Designing a minibinder against an archaeal DUF4242 protein

The target is a DUF4242 domain-containing protein from a Candidatus Bathyarchaeota archaeon. Its binding site spans two helices and their adjoining loops. Every structure and outcome here is computed, not measured.

Target sequence: MPRYLVNSAILESGQNPKTCAEGAAKMLSHGKIKDIEAKACYCCTGENRVAFLIDGPSQDAVLEIVQEQLDIPVASIMEAEEVMQPQEAS

Starting binder, 84 residues: SKDRYFIFNLIPKAEGEKPLLIRIRIDENGKRYLSLVRLGSEEPEEITFSEAYKIVAEIPEIDIEFYDLSEEEADEIVEKFMKQ

Co-folded model of the target and the binder:
């Protein structure tokens, strides 16, 4: 399944970035959304942004969930391939 | 109809905690309207995405079900939930 690195634009100033990141991560990880599986979510320190590592069937499907359904503005999305996980390399 | 409806059913794992629904309606212009529906309530409570994320973040262990529905299906689920 393709993997996507998704970076948000700066969130609205009224949003708390830590609670937004945690809530969004739970919704992306626990919602059993068809064919979408969040692998990681980050609250970007010093900025009001979130980032996701998401497995999904297509870029359009991932954008649909994150941007349209969760109202998280997306600044960039790119398909990515994981080269090596540090803990598995050891 | 060009409105789109999504429901997140928030099911806390902690004993004694009751489920919640978040309904999202997206109108034809892309504007989003969120409602929180509490079990047995008489009407949905209007909320923001910031409030929704806070509610979800504050439930430490949670199962979430997601539905992409027609208006009729979404209304039926909300009505059924409120009657409990």

One target helix presents Thr19, Cys20, Gly23, Ala24, Lys26 and Met27. The other presents Glu64, Gln67, Glu68, Gln69 and Leu70, with Asp71 just beyond. The binder meets them with its first helix and several strands. Each round makes substitutions in the reference, the best binder so far.

1. Does E65I+F66Y improve the binder's affinity? Result: No, predicted affinity drops. On the binder's fourth strand, Glu65 has no steady target contact, while Phe66 rests against target Ile33. The variant cannot be placed reliably on the target, and neither substitution can be singled out as the cause.

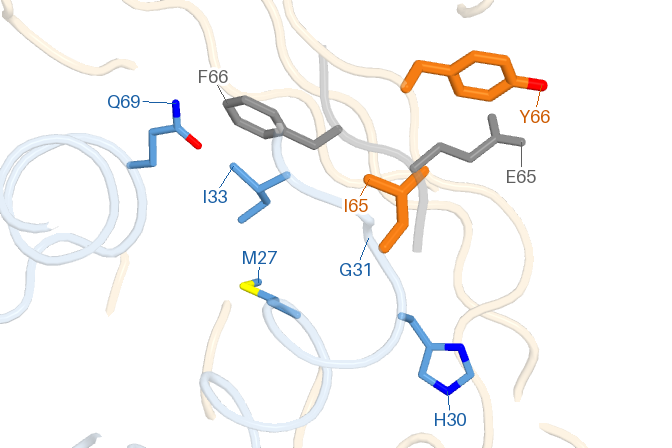
E65I+F66Y near target Met27, Ile33 and Gln69, with old side chains gray, new ones orange and target residues blue. Only one of the repeated predictions is pictured each time, with dashes for its possible hydrogen bonds; the text counts only contacts that most of the models share.

2. Is F49M+K54Q tolerated without loss of affinity? Result: Yes, predicted affinity is about unchanged. On the binder's first helix, methionine covers target Leu70 and Asp71 as phenylalanine does, suggesting that another large nonpolar side chain can serve. Gln54 meets target Thr19, which Lys54 only grazes, while binder Ala57 loses it. The reference stays.

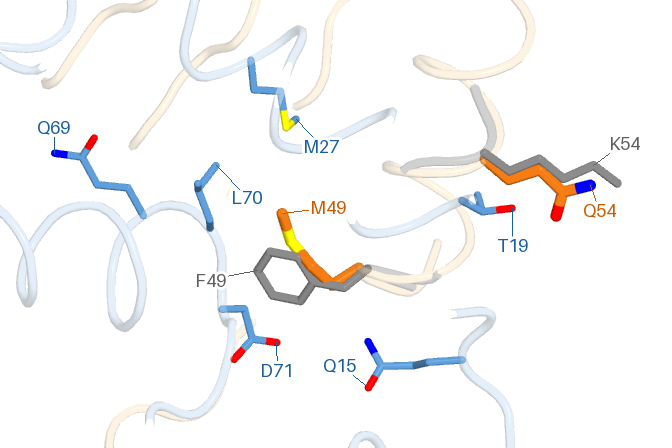
F49M+K54Q near target Thr19, Leu70 and Asp71.

3. Claim: R32K+I64V and the reference bind about equally. True or false? Result: False; the variant is predicted to bind better. On the binder's third strand, Lys32 keeps arginine's hydrogen bonds to the backbone of target Gln67 and Glu68 and its salt bridge to Asp71, but not the bridge to Glu68. On the fourth strand, the smaller Val64 keeps target Met27 and trades Lys26 and His30 for Ile33. Binder Asp68 also gains a salt bridge to target Lys34. The credit cannot be divided, and both substitutions enter the reference.

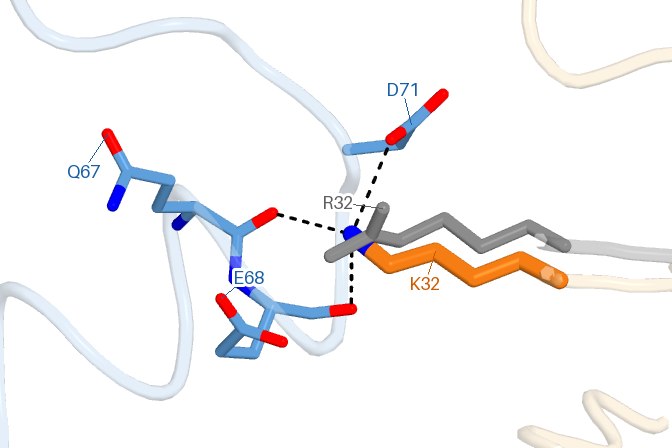
R32K beside target Gln67, Glu68 and Asp71.

4. Does Y53I impair binding? Result: Yes, modelled binding is impaired. From the binder's first helix, Tyr53 reaches target Cys20, Gly23, Ala24, Met27 and Leu70, and hydrogen-bonds to the Leu70 backbone. Isoleucine retains only Cys20. A short, branched side chain probably leaves this largely nonpolar pocket underfilled, despite new polar contacts elsewhere.

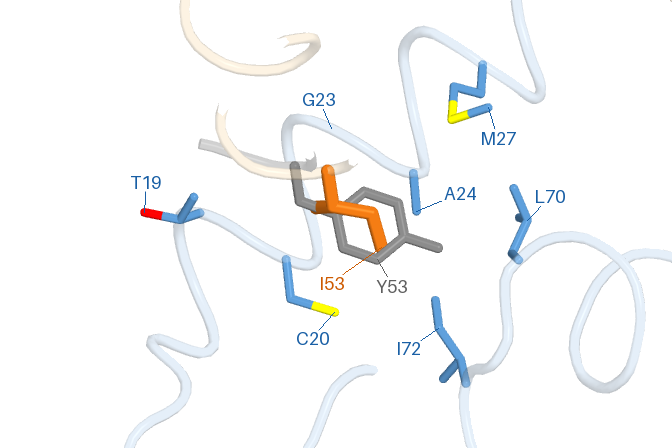
Y53I among target Cys20, Gly23, Ala24, Met27 and Leu70.

5. Would F8V+F66L make this a weaker binder? Result: Yes, far weaker in the prediction. Phe8, on the binder's first strand, touches target Met27, Ile33 and Leu70, while binder Phe66 touches target Ile33, Lys34 and Gln69. With both rings gone, no dependable binding arrangement emerges. Lost nonpolar bulk is a plausible cause, but the two effects cannot be separated.

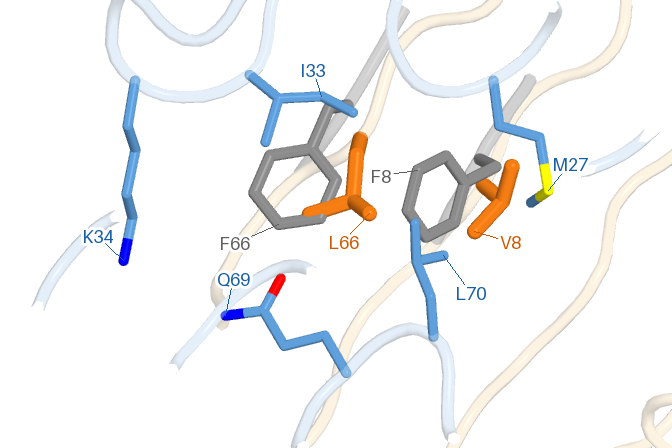
F8V+F66L near target Met27, Ile33, Gln69 and Leu70.

6. Can V56L improve affinity? Result: No, computed affinity drops. Val56, on the binder's first helix, sits against target Gly23, Lys26 and Met27. Leucine gives up the packing with Lys26, though its backbone gains a hydrogen bond there. Binder Phe8 and Tyr53 both lose target Leu70, suggesting that the longer side chain disturbs the neighbouring fit.

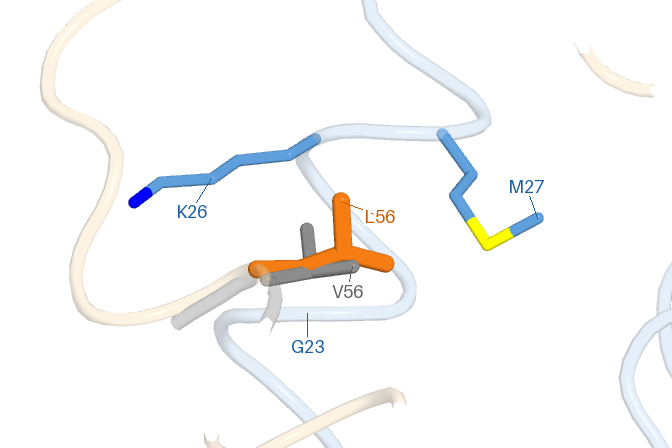
V56L against target Gly23, Lys26 and Met27.

7. Is F6Y tolerated? Result: Yes, with expected affinity about the same. Either ring, on the binder's first strand, lies against target Gln69, and the added hydroxyl finds no hydrogen bond to the target. Binder Arg4 switches its salt bridge from target Glu64 to Glu68, apparently an even trade. The reference keeps Phe6.

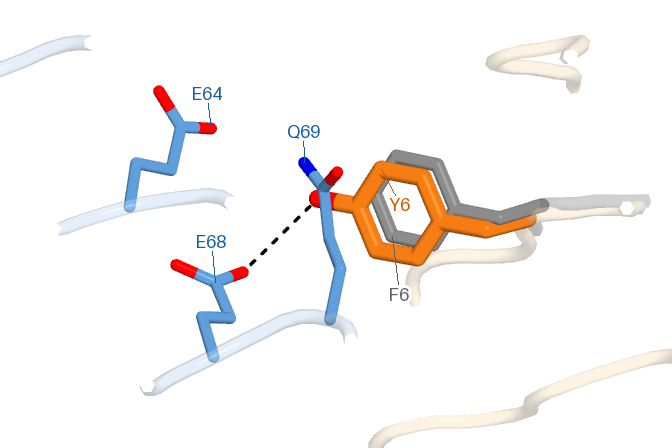
F6Y near target Glu64, Glu68 and Gln69.

8. True or false: K32E binds about as well as the reference? Result: False; it is predicted to bind worse. Binder Lys32 caps the end of a target helix, where backbone carbonyls and acidic side chains welcome a positive charge. Glutamate loses the hydrogen bonds and salt bridge, and places its negative charge near target Asp71, which probably repels it.

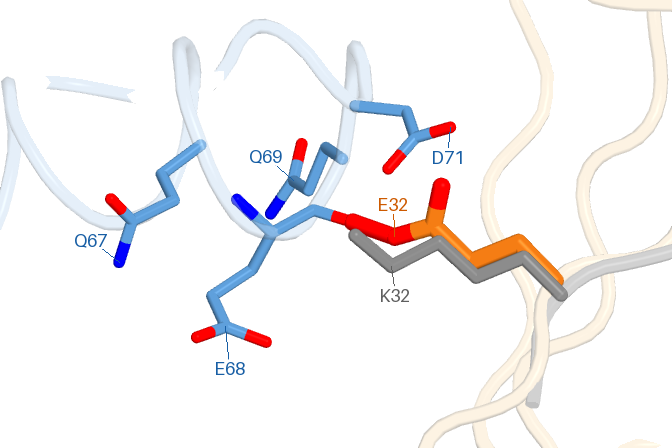
K32E beside target Gln67, Glu68 and Asp71.

9. Does Y53F impair binding? Result: No, it improves predicted binding. Removing the hydroxyl costs the hydrogen bond to target Leu70, but the ring keeps its packing partners and adds target Ile72. Binder Ile22 also reaches target Met27. The bond may not have repaid the cost of burying a polar group. Phe53 joins the reference.

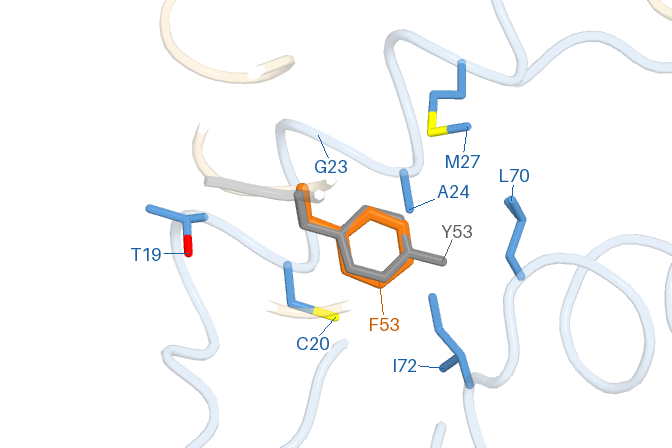
Y53F among target Cys20, Met27, Leu70 and Ile72.

10. With Phe53 in place, does V56L weaken the binder? Result: Yes, its modelled binding is far weaker. Leucine again exchanges packing against target Lys26 for a backbone hydrogen bond, and binder Phe8 again loses target Leu70. Target Gly23 has no side chain, so the helices may approach too closely for leucine. The contacts do not explain the larger penalty this time.

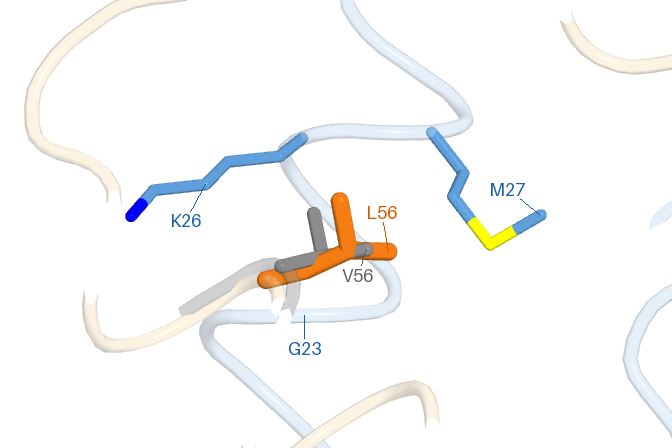
V56L beside target Gly23, Lys26 and Met27.

11. Does F53A improve affinity? Result: No, predicted affinity falls sharply. Binder Phe53 bridges both target helices, from Cys20 to Leu70, whereas alanine offers only a methyl group. The model no longer settles on a credible complex, suggesting that the ring anchors the interface.

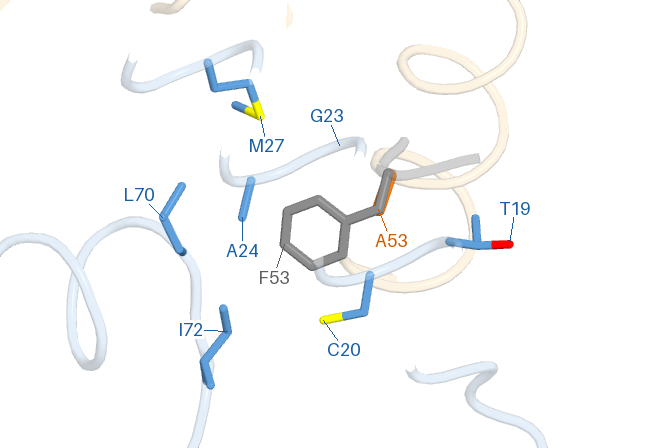
F53A among target Cys20, Ala24, Met27 and Leu70.

12. Is V64F tolerated without loss? Result: No, computed affinity is lost. The ring keeps target Met27 and trades Ile33 for Lys26 and His30. Meanwhile binder Ile22, Ile62 and Phe66 lose target Met27, Lys26 and Gln69, respectively. The extra bulk seems to come at its neighbours' expense.

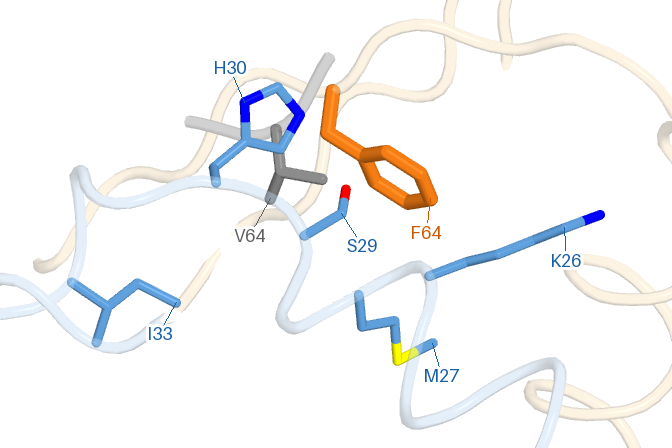
V64F near target Lys26, Met27, His30 and Ile33.

13. Claim: F66H and the reference bind about equally. True or false? Result: False; predicted binding is better. Histidine keeps a flat ring against target Ile33, gives up Lys34, and hydrogen-bonds to Gln69, which phenylalanine only touches. A compact, polar ring appears to suit this partly polar patch. His66 is carried forward.

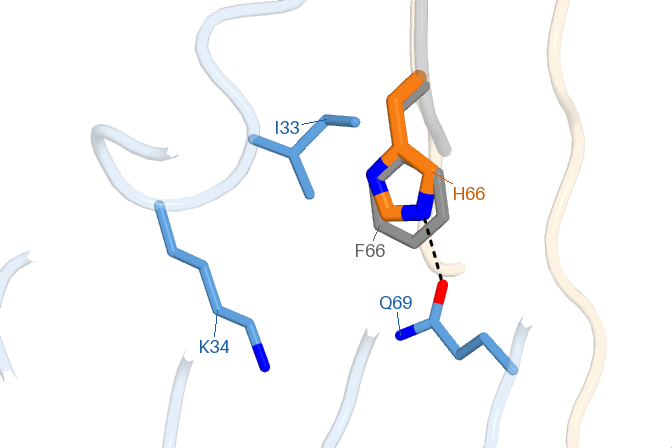
F66H near target Ile33, Lys34 and Gln69.

14. Does F8L impair binding? Result: Yes, predicted binding suffers. Binder Phe8 now contacts target Met27, Ile65 and Leu70, while leucine meets only Ile33. Binder Ile22 also loses target Met27. Being nonpolar seems insufficient here without the ring's reach.

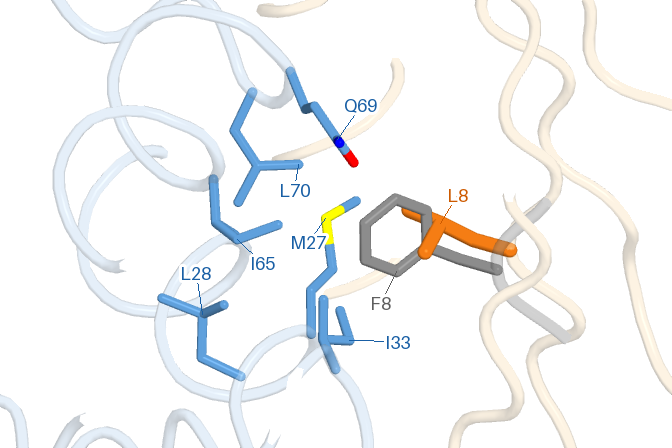
F8L near target Met27, Ile33, Ile65 and Leu70.

15. Would K32L make a weaker binder? Result: Yes, it is expected to be far weaker. Leucine can neither cap the target helix nor pair with target Asp71. The binder shifts, bringing Leu32 against target Ile33 and Gln69, and binder Arg4, Phe6 and Phe8 all lose contacts. The lysine probably helps hold the whole binder in register.

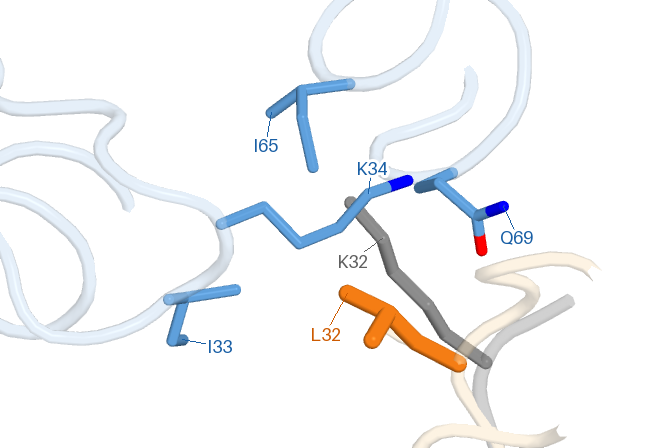
K32L near target Ile33 and Gln69, with the old binder laid onto the new pose.

16. Can F49N improve affinity? Result: No, modelled affinity drops steeply. Asparagine hydrogen-bonds to the backbone of target Asp71 but abandons the packing against Leu70 and Asp71. Binder Lys32 also loses its bond to target Gln67. Since methionine appears acceptable here, nonpolar coverage probably matters more than the new bond.

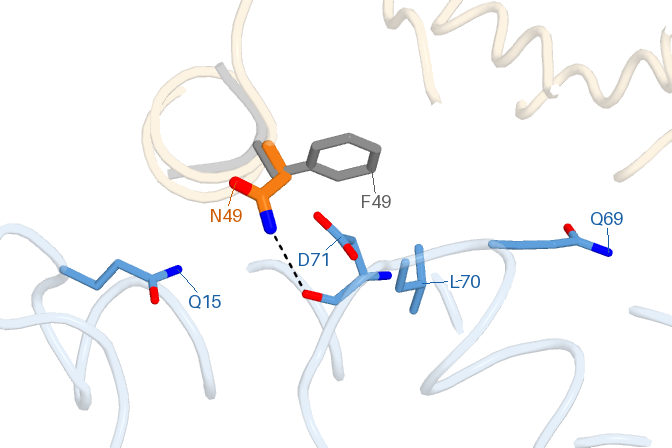
F49N beside target Leu70 and Asp71.

17. Is K54L tolerated? Result: Yes, predicted affinity holds steady. Leucine touches target Thr19 as lysine does, although binder Ala57 loses that contact. As with glutamine earlier, this edge position seems not to need a positive charge. Lys54 stays in the reference.

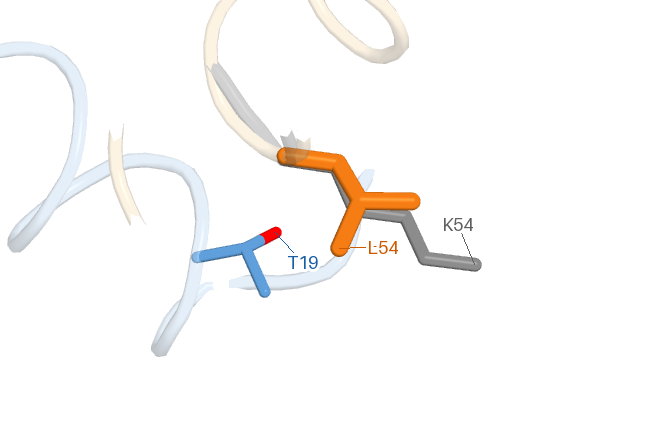
K54L beside target Thr19.

18. True or false: F53L+K54E binds about as well as the reference? Result: False; it is predicted to bind worse. Binder Leu53 keeps target Cys20, Gly23 and Ala24 but loses Met27, Leu70 and Ile72, while Glu54 only brushes target Thr19. An underfilled pocket would fit the earlier rounds, though the glutamate may contribute too.

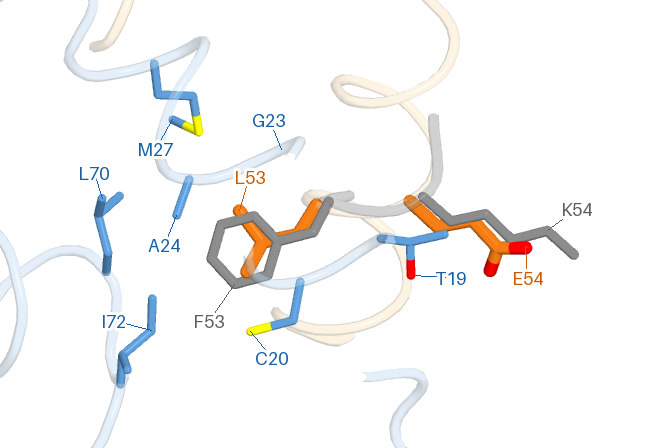
F53L+K54E near target Thr19, Cys20, Met27 and Leu70.

The best design carries R32K+Y53F+I64V+F66H. It is predicted to bind far better than the starting binder, with a confidently modelled interface.

Final binder: SKDRYFIFNLIPKAEGEKPLLIRIRIDENGKKYLSLVRLGSEEPEEITFSEAFKIVAEIPEIDVEHYDLSEEEADEIVEKFMKQ

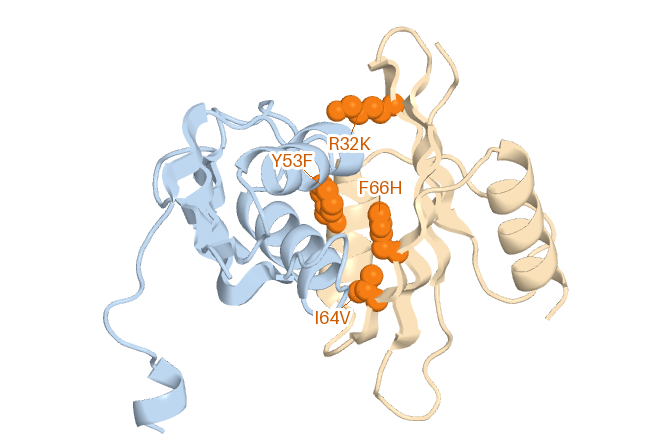
The whole final complex, with the target pale blue, the binder pale orange and the side chains that differ from the start as orange spheres.

What does this target want? The predictions favor a nonpolar core around target Met27 and Leu70, supplied by phenylalanines at binder positions 53 and 8 and a large nonpolar side chain at 49. Beside these, they favor compact valines at binder positions 56 and 64. The polar margins suit a positive charge at binder position 32, facing the target's helix end and Asp71, and histidine at 66, hydrogen-bonded to target Gln69. Binder positions 6 and 54 allow some variation. The changes to avoid are shrinking the rings at 8 and 53, putting leucine at 56 or phenylalanine at 64, making 49 small and polar, and removing or reversing the charge at 32.